# Shaping a minibinder for a lipocalin-like protein

The target is a lipocalin-like domain-containing protein from Intrasporangiaceae.

Target sequence: MDLLGQLEGTWHIVATTFPMWLSGKRTSPTFTYARRGDALEDDVAFQSGGRTKHIRGIDTPTGPTSFEWRGNGLLKVLSSRWQVTHLADDRSCAIITFDKTLFTPAGVDVISRSAAPDDAMWRAIDEELARQGNAGVQRLTPNAVREPS

Starting binder: EEEEEEEDEEEYEREMEEVARAMVREIEEEKMDIEEVIDSLEIMRDFMEENAEYDEGGEDGKDAFLKFLEKLAELLAEKDPDLAEEIFRRLR

Predicted starting complex, target first:
Amino acid sequence: MDLLGQLEGTWHIVATTFPMWLSGKRTSPTFTYARRGDALEDDVAFQSGGRTKHIRGIDTPTGPTSFEWRGNGLLKVLSSRWQVTHLADDRSCAIITFDKTLFTPAGVDVISRSAAPDDAMWRAIDEELARQGNAGVQRLTPNAVREPS
Amino acid sequence: EEEEEEEDEEEYEREMEEVARAMVREIEEEKMDIEEVIDSLEIMRDFMEENAEYDEGGEDGKDAFLKFLEKLAELLAEKDPDLAEEIFRRLR
């Protein structure tokens, strides 16, 4: 299975360097990838102001593990270059590294098939982040962490 | 080094104007409704303001988005002045 196939489906952003996720204004962020030919349709979804918001675009491969994202609609004017710098053997989590853009700093997202990685998964993620030299990646508290009852 | 910073500022402003012009074209070509436009611009505002606030206390990012919004509204007003006024009112 090639990288596009391995990325397909929904990933929760569980740790990040990006202020837009860390601020608490936008919660439960996800990436959903759907393969379209040699590219991925990309849907970033999150909760804001009681509504689900979407940032949609297309990811085009630029190398074996690298992509160029371009937004849809009005966001077509935006682009970003990113790379999968780690993908777990069981595909449970990945680390995505983003280049600086006109609008955003360079940064890192940790994405996971589970919205709430267990302690073993976090240990593996932390070890890989340390190996990569990625400091400053902070865990996101899932929105549902607030009392389920 | 000071000249490099001034050239970077001028290039940034030129790139932002190019972005604004591209947005006007997209709004027209896709016949976007105001809520689609506002949603996208709120994302862009958040990117710009969050980035600048992280760097230097936030004032530059708020000014940069406002300057971008003024340019966008100015350009859009030539084609859809009611939309331009509403966008500026809701996002300023």

All structures and binding effects here are computed, not measured.

## Around the target's Leu74 and Ile55

The first mutant changes the binder's Glu26 to Lys and Ile43 to Tyr. In the starting design, our initial reference, Glu26 on helix 1 forms a salt bridge with target Lys76, while Ile43 on helix 2 touches target Ile55. Predicted affinity is essentially unchanged. Lys26 still lies along the target, and Tyr43 adds a hydrogen bond to the backbone of target His54. The salt bridge may be dispensable, or its loss offset.

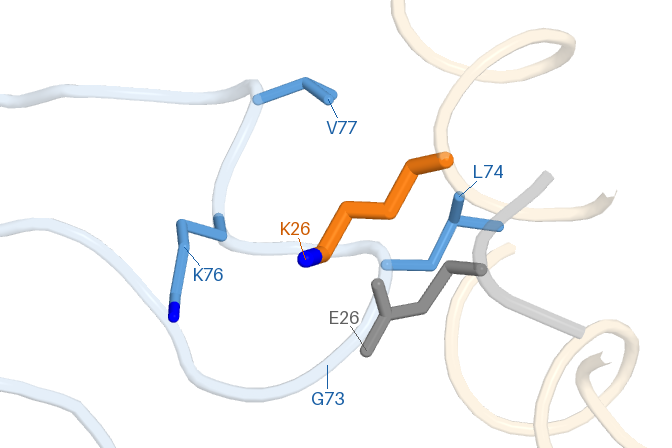
Glu26 (gray) to Lys (orange), with target Gly73, Leu74, Lys76 and Val77 in blue. These views use one predicted model apiece and draw its polar contacts as dashes; the text counts only contacts that most of the models share.

Next come Met32 to Gln, in a loop, and Ser40 to Gln, on helix 2. Both original residues touch target Leu74. The pair is predicted to be neutral. Both glutamines keep that contact, and Gln40 hydrogen-bonds to the leucine's backbone, perhaps only replacing a bond to water.

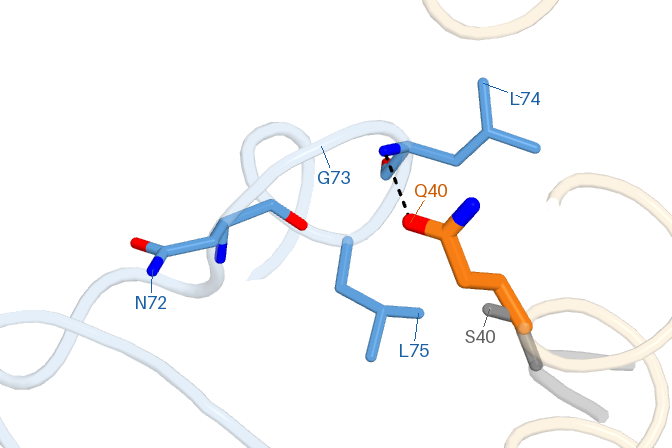
Ser40 to Gln, beside target Asn72, Gly73, Leu74 and Leu75.

## Target Phe103 and the Lys25–Arg26 patch

Val19 to Gln and Glu50 to Lys alter a helix 1 contact with target Phe103 and helix 2 salt bridges to target Lys25 and Arg26. This mutant is predicted to bind worse. The bridges vanish, Gln19 meets target Val77 instead, and binder Met16 loses target Leu102 and Phe103. Either disturbed packing or the reversed charge could be responsible.

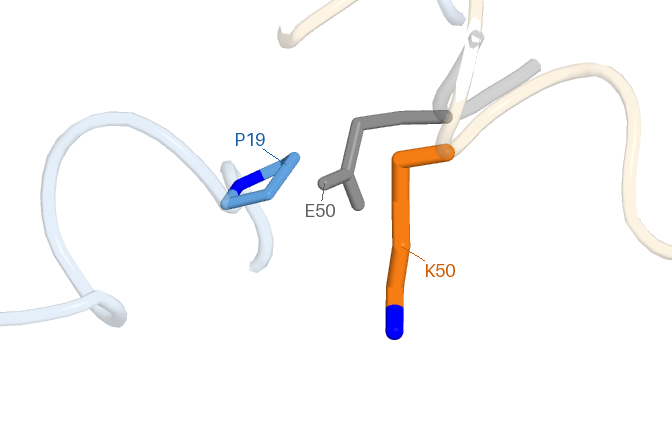
Glu50 to Lys near target Pro19, with the old binder laid onto the new pose.

Phe47 to Ile and Glu50 to Ile remove that same acid, along with a helix 2 ring touching target Met20, Phe103 and Thr104. Predicted affinity holds steady. Ile47 keeps only Phe103, while Ile50 rests against target Pro19 and Arg26. Nonpolar contact may make up for the missing bridges.

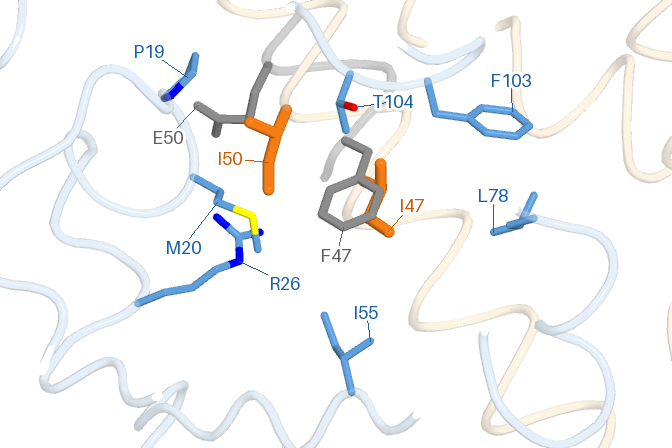
Phe47 to Ile and Glu50 to Ile, among target Pro19, Met20, Arg26 and Phe103.

## From the target's Gly73 across to Phe103

Glu26 to Lys returns, now with Met44 to Leu. The glutamate pairs with target Lys76, and the helix 2 methionine touches target Phe103. Predicted affinity rises, and this mutant becomes the reference. Lys26 touches target Gly73 and Leu74, and Leu44 stays against Phe103. Since Lys26 brings no gain alongside Tyr43, Leu44 is the likelier contributor. Leucine is less flexible than methionine and may cost less to hold against the ring.

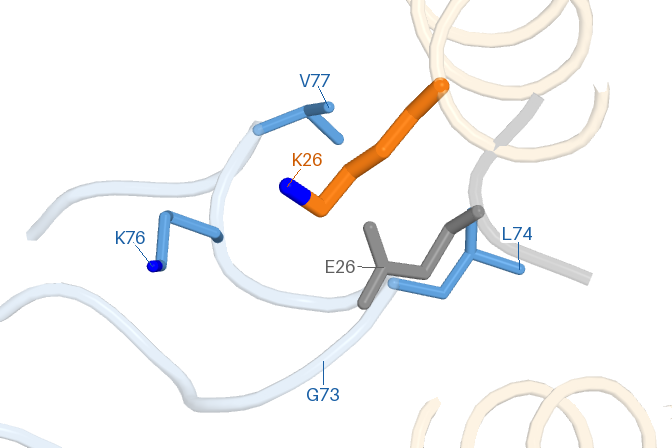
Glu26 to Lys, beside target Gly73, Leu74, Lys76 and Val77.

Lys26 to Leu and Ser40 to Trp replace two neighbors of target Leu74. The result is predicted to bind worse. Leu26 trades target Gly73 for Lys76, and Trp40 spreads from target Asn72 to Leu75. The broader contact does not explain the decline, though tryptophan may be awkwardly large here.

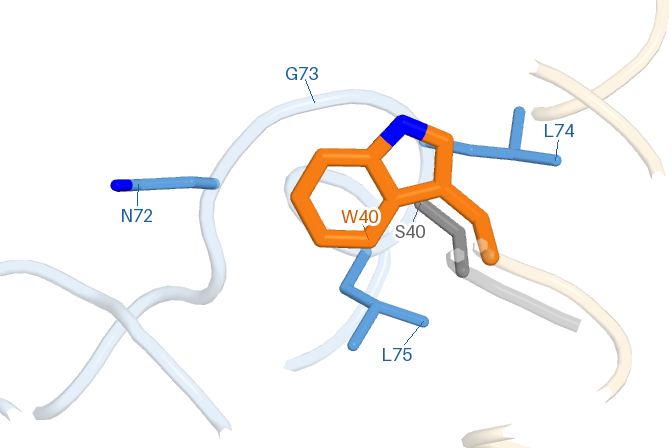
Ser40 to Trp, with target Asn72, Gly73, Leu74 and Leu75.

## The target's Leu102–Phe103 loop and basic residues

Glu15 to Thr and Glu49 to Ile remove two acids: the first, on helix 1, leans on target Leu102, and the second, on helix 2, pairs with target Arg26. Predicted affinity falls. Thr15 still reaches Leu102, but Ile49 finds no lasting partner, making the lost salt bridge a plausible cause.

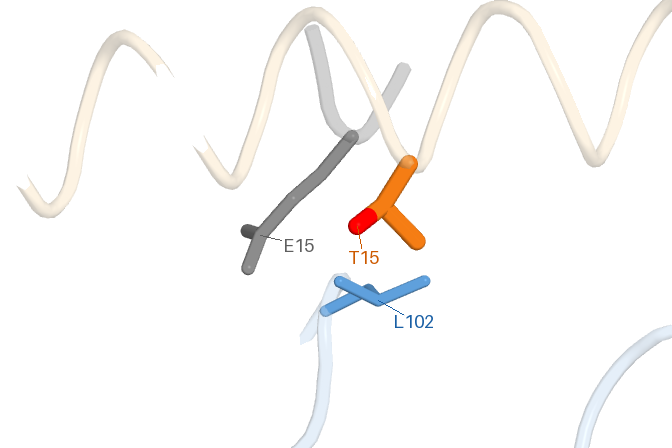
Glu15 to Thr, next to target Leu102.

Val19 to Pro comes with Glu53 to Asn. The valine touches target Phe103, and the loop glutamate forms a salt bridge with target Lys100. Together they are predicted to be strongly deleterious. Pro19 contacts target Val77 instead, binder Met16 loses target Leu102 and Phe103, and Asn53 makes no stable contact. Proline, lacking a backbone amide hydrogen, may distort helix 1 and compound the lost bridge.

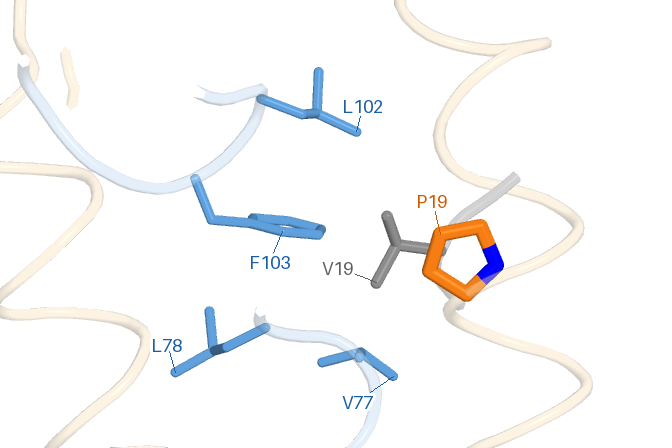
Val19 to Pro, among target Val77, Leu78, Leu102 and Phe103.

Val19 to Ala shortens the same side chain, while Phe47 to His changes the ring that now touches target Met20, Ile55 and Thr104. Predicted affinity decreases sharply. Ala19 retains target Phe103, but His47 loses Ile55, and binder Glu15 leaves target Leu102. Both replacements offer less hydrophobic surface, which may matter more than these modest contact changes suggest.

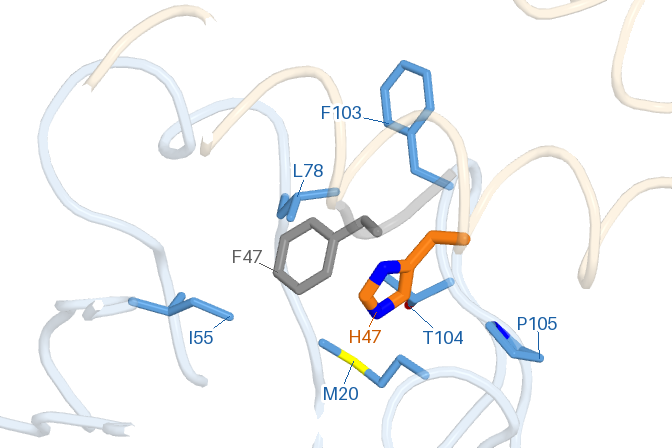
Phe47 to His, with target Met20, Ile55, Phe103 and Thr104.

## Along the binder's second helix

Leu44 to Phe enlarges a partner of target Phe103, and Glu50 to Asp shortens an acid touching target Pro19, Met20, Ser23 and Lys25. The mutant is predicted to bind worse. Phe44 additionally reaches target Leu78, while binder Val19 loses Phe103. Asp50 bridges target Lys25 and Arg26 but gives up its packing. The larger ring may crowd out the valine, though the two effects are not separated.

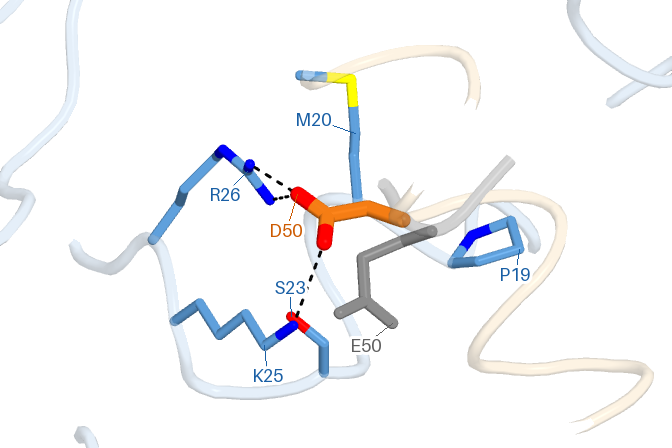
Glu50 to Asp, near target Pro19, Met20, Ser23, Lys25 and Arg26.

Ser40 to Thr and Phe47 to Trp enlarge the serine beside target Leu74 and Leu75 and the ring against target Met20, Ile55 and Thr104. Predicted affinity barely moves. Both new residues keep those partners, suggesting room for some extra bulk but little reward.

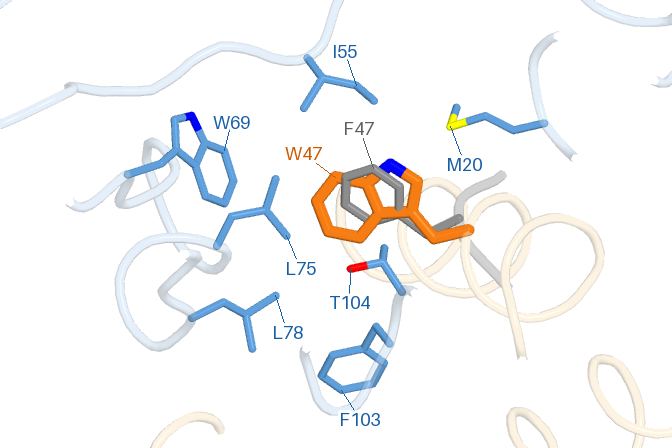
Phe47 to Trp, amid target Met20, Ile55, Phe103 and Thr104.

## The binder's first helix and the target's basic patch

Ala22 to Leu and Ile27 to Lys change helix 1 contacts with target Val77 and Leu74, respectively. The combination is predicted to be neutral. Leu22 keeps Val77, while Lys27 only grazes Leu74. Other binder residues surround that leucine, which may cushion the loss.

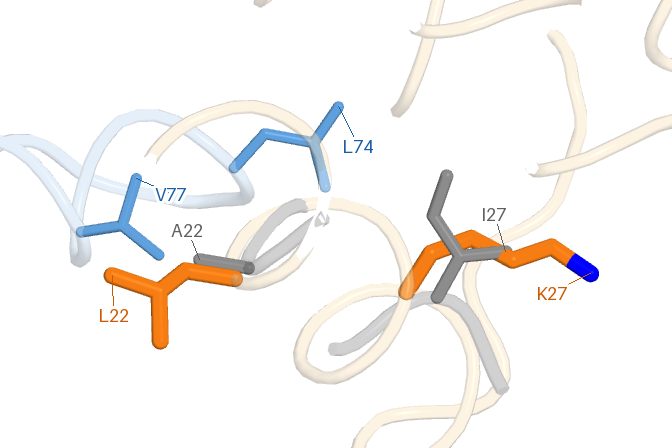
Ala22 to Leu and Ile27 to Lys, beside target Leu74 and Val77.

Glu15 to His and Glu49 to Tyr revisit the contact with target Leu102 and the salt bridge to target Arg26. Predicted affinity decreases. His15 keeps Leu102, whereas Tyr49 has no consistent partner. This again points to the bridge, although position 15 changes both times too.

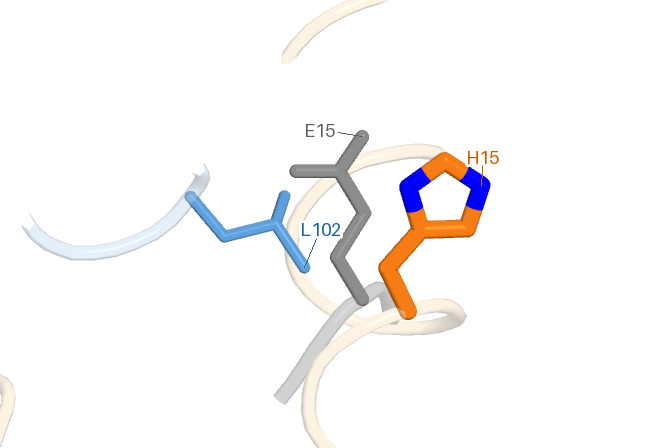
Glu15 to His, next to target Leu102.

Lys26 to Gln and Glu50 to Lys replace a neighbor of target Gly73 and Leu74 and the acid paired with target Lys25. They are predicted to be deleterious. Gln26 hydrogen-bonds to the Gly73 backbone, and binder Glu30 gains a salt bridge to target Lys76. However, Lys50 sits close to target Lys25, and that repulsion probably outweighs the gains.

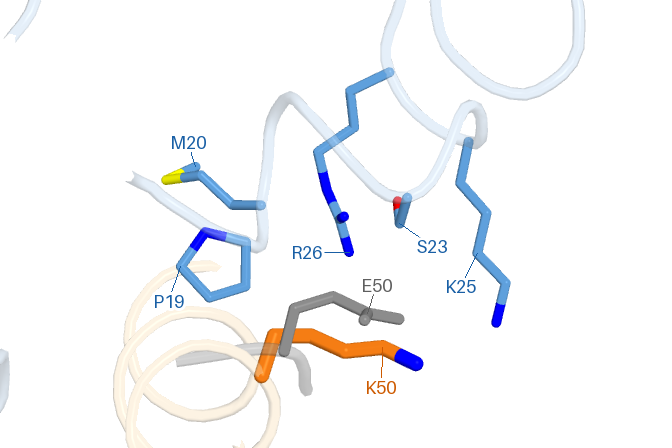
Glu50 to Lys, with target Pro19, Ser23, Lys25 and Arg26.

Phe47 to Ile and Glu50 to Asp shrink the ring against target Met20, Ile55 and Thr104 and the acid at target Lys25. Predicted affinity increases, and both replacements are kept. Ile47 touches only Ile55. Asp50 bridges target Lys25 and Arg26, hydrogen-bonds to target Ser23 and touches target Pro19. Neither replacement brings a gain in its earlier pairing, so they may cooperate, with the smaller Ile47 letting the short acid settle in.

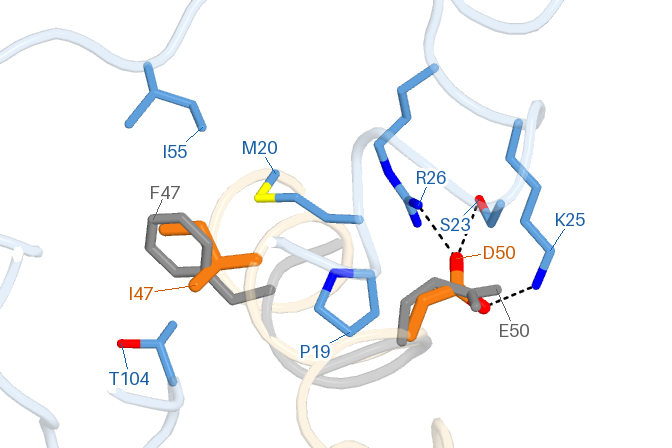
Phe47 to Ile and Glu50 to Asp, among target Pro19, Ser23, Lys25, Arg26 and Ile55.

## The whole interface

The best design carries Glu26 to Lys, Met44 to Leu, Phe47 to Ile and Glu50 to Asp. It is predicted to bind far better than the start, with a confidently modelled interface.

Final binder: EEEEEEEDEEEYEREMEEVARAMVRKIEEEKMDIEEVIDSLEILRDIMEDNAEYDEGGEDGKDAFLKFLEKLAELLAEKDPDLAEEIFRRLR

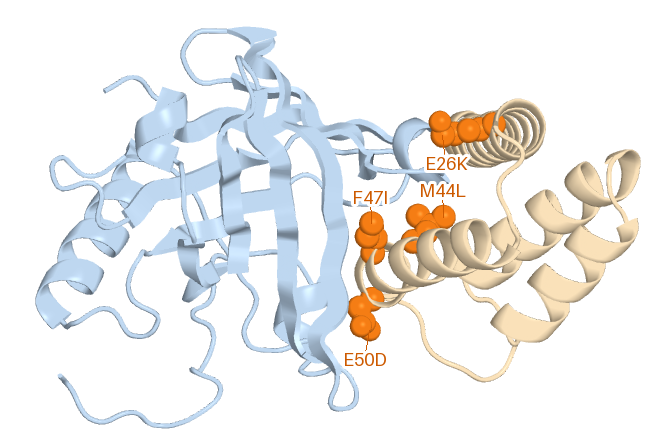
The final complex, with the target pale blue, the binder pale orange and the replaced side chains as orange spheres.

The predictions favor medium-sized aliphatic side chains against target Phe103, especially binder Val19 and Leu44. Position 47 accepts several hydrophobic shapes, with Ile faring best when paired with Asp50. Around target Leu74, binder Met23, Ile27, Met32 and Leu41 form a nonpolar cluster that tolerates some polar replacements at 27 and 32. Opposite target Lys25 and Arg26, the predictions favor acids: binder Asp46, Glu49 and Asp50.

Because replacements come in pairs, individual warnings are tentative. On the binder, the predictions disfavor Gln, Pro or Ala at 19, Trp at 40, Phe at 44, His at 47, losing Glu15 and Glu49 together, and a positive charge at 50.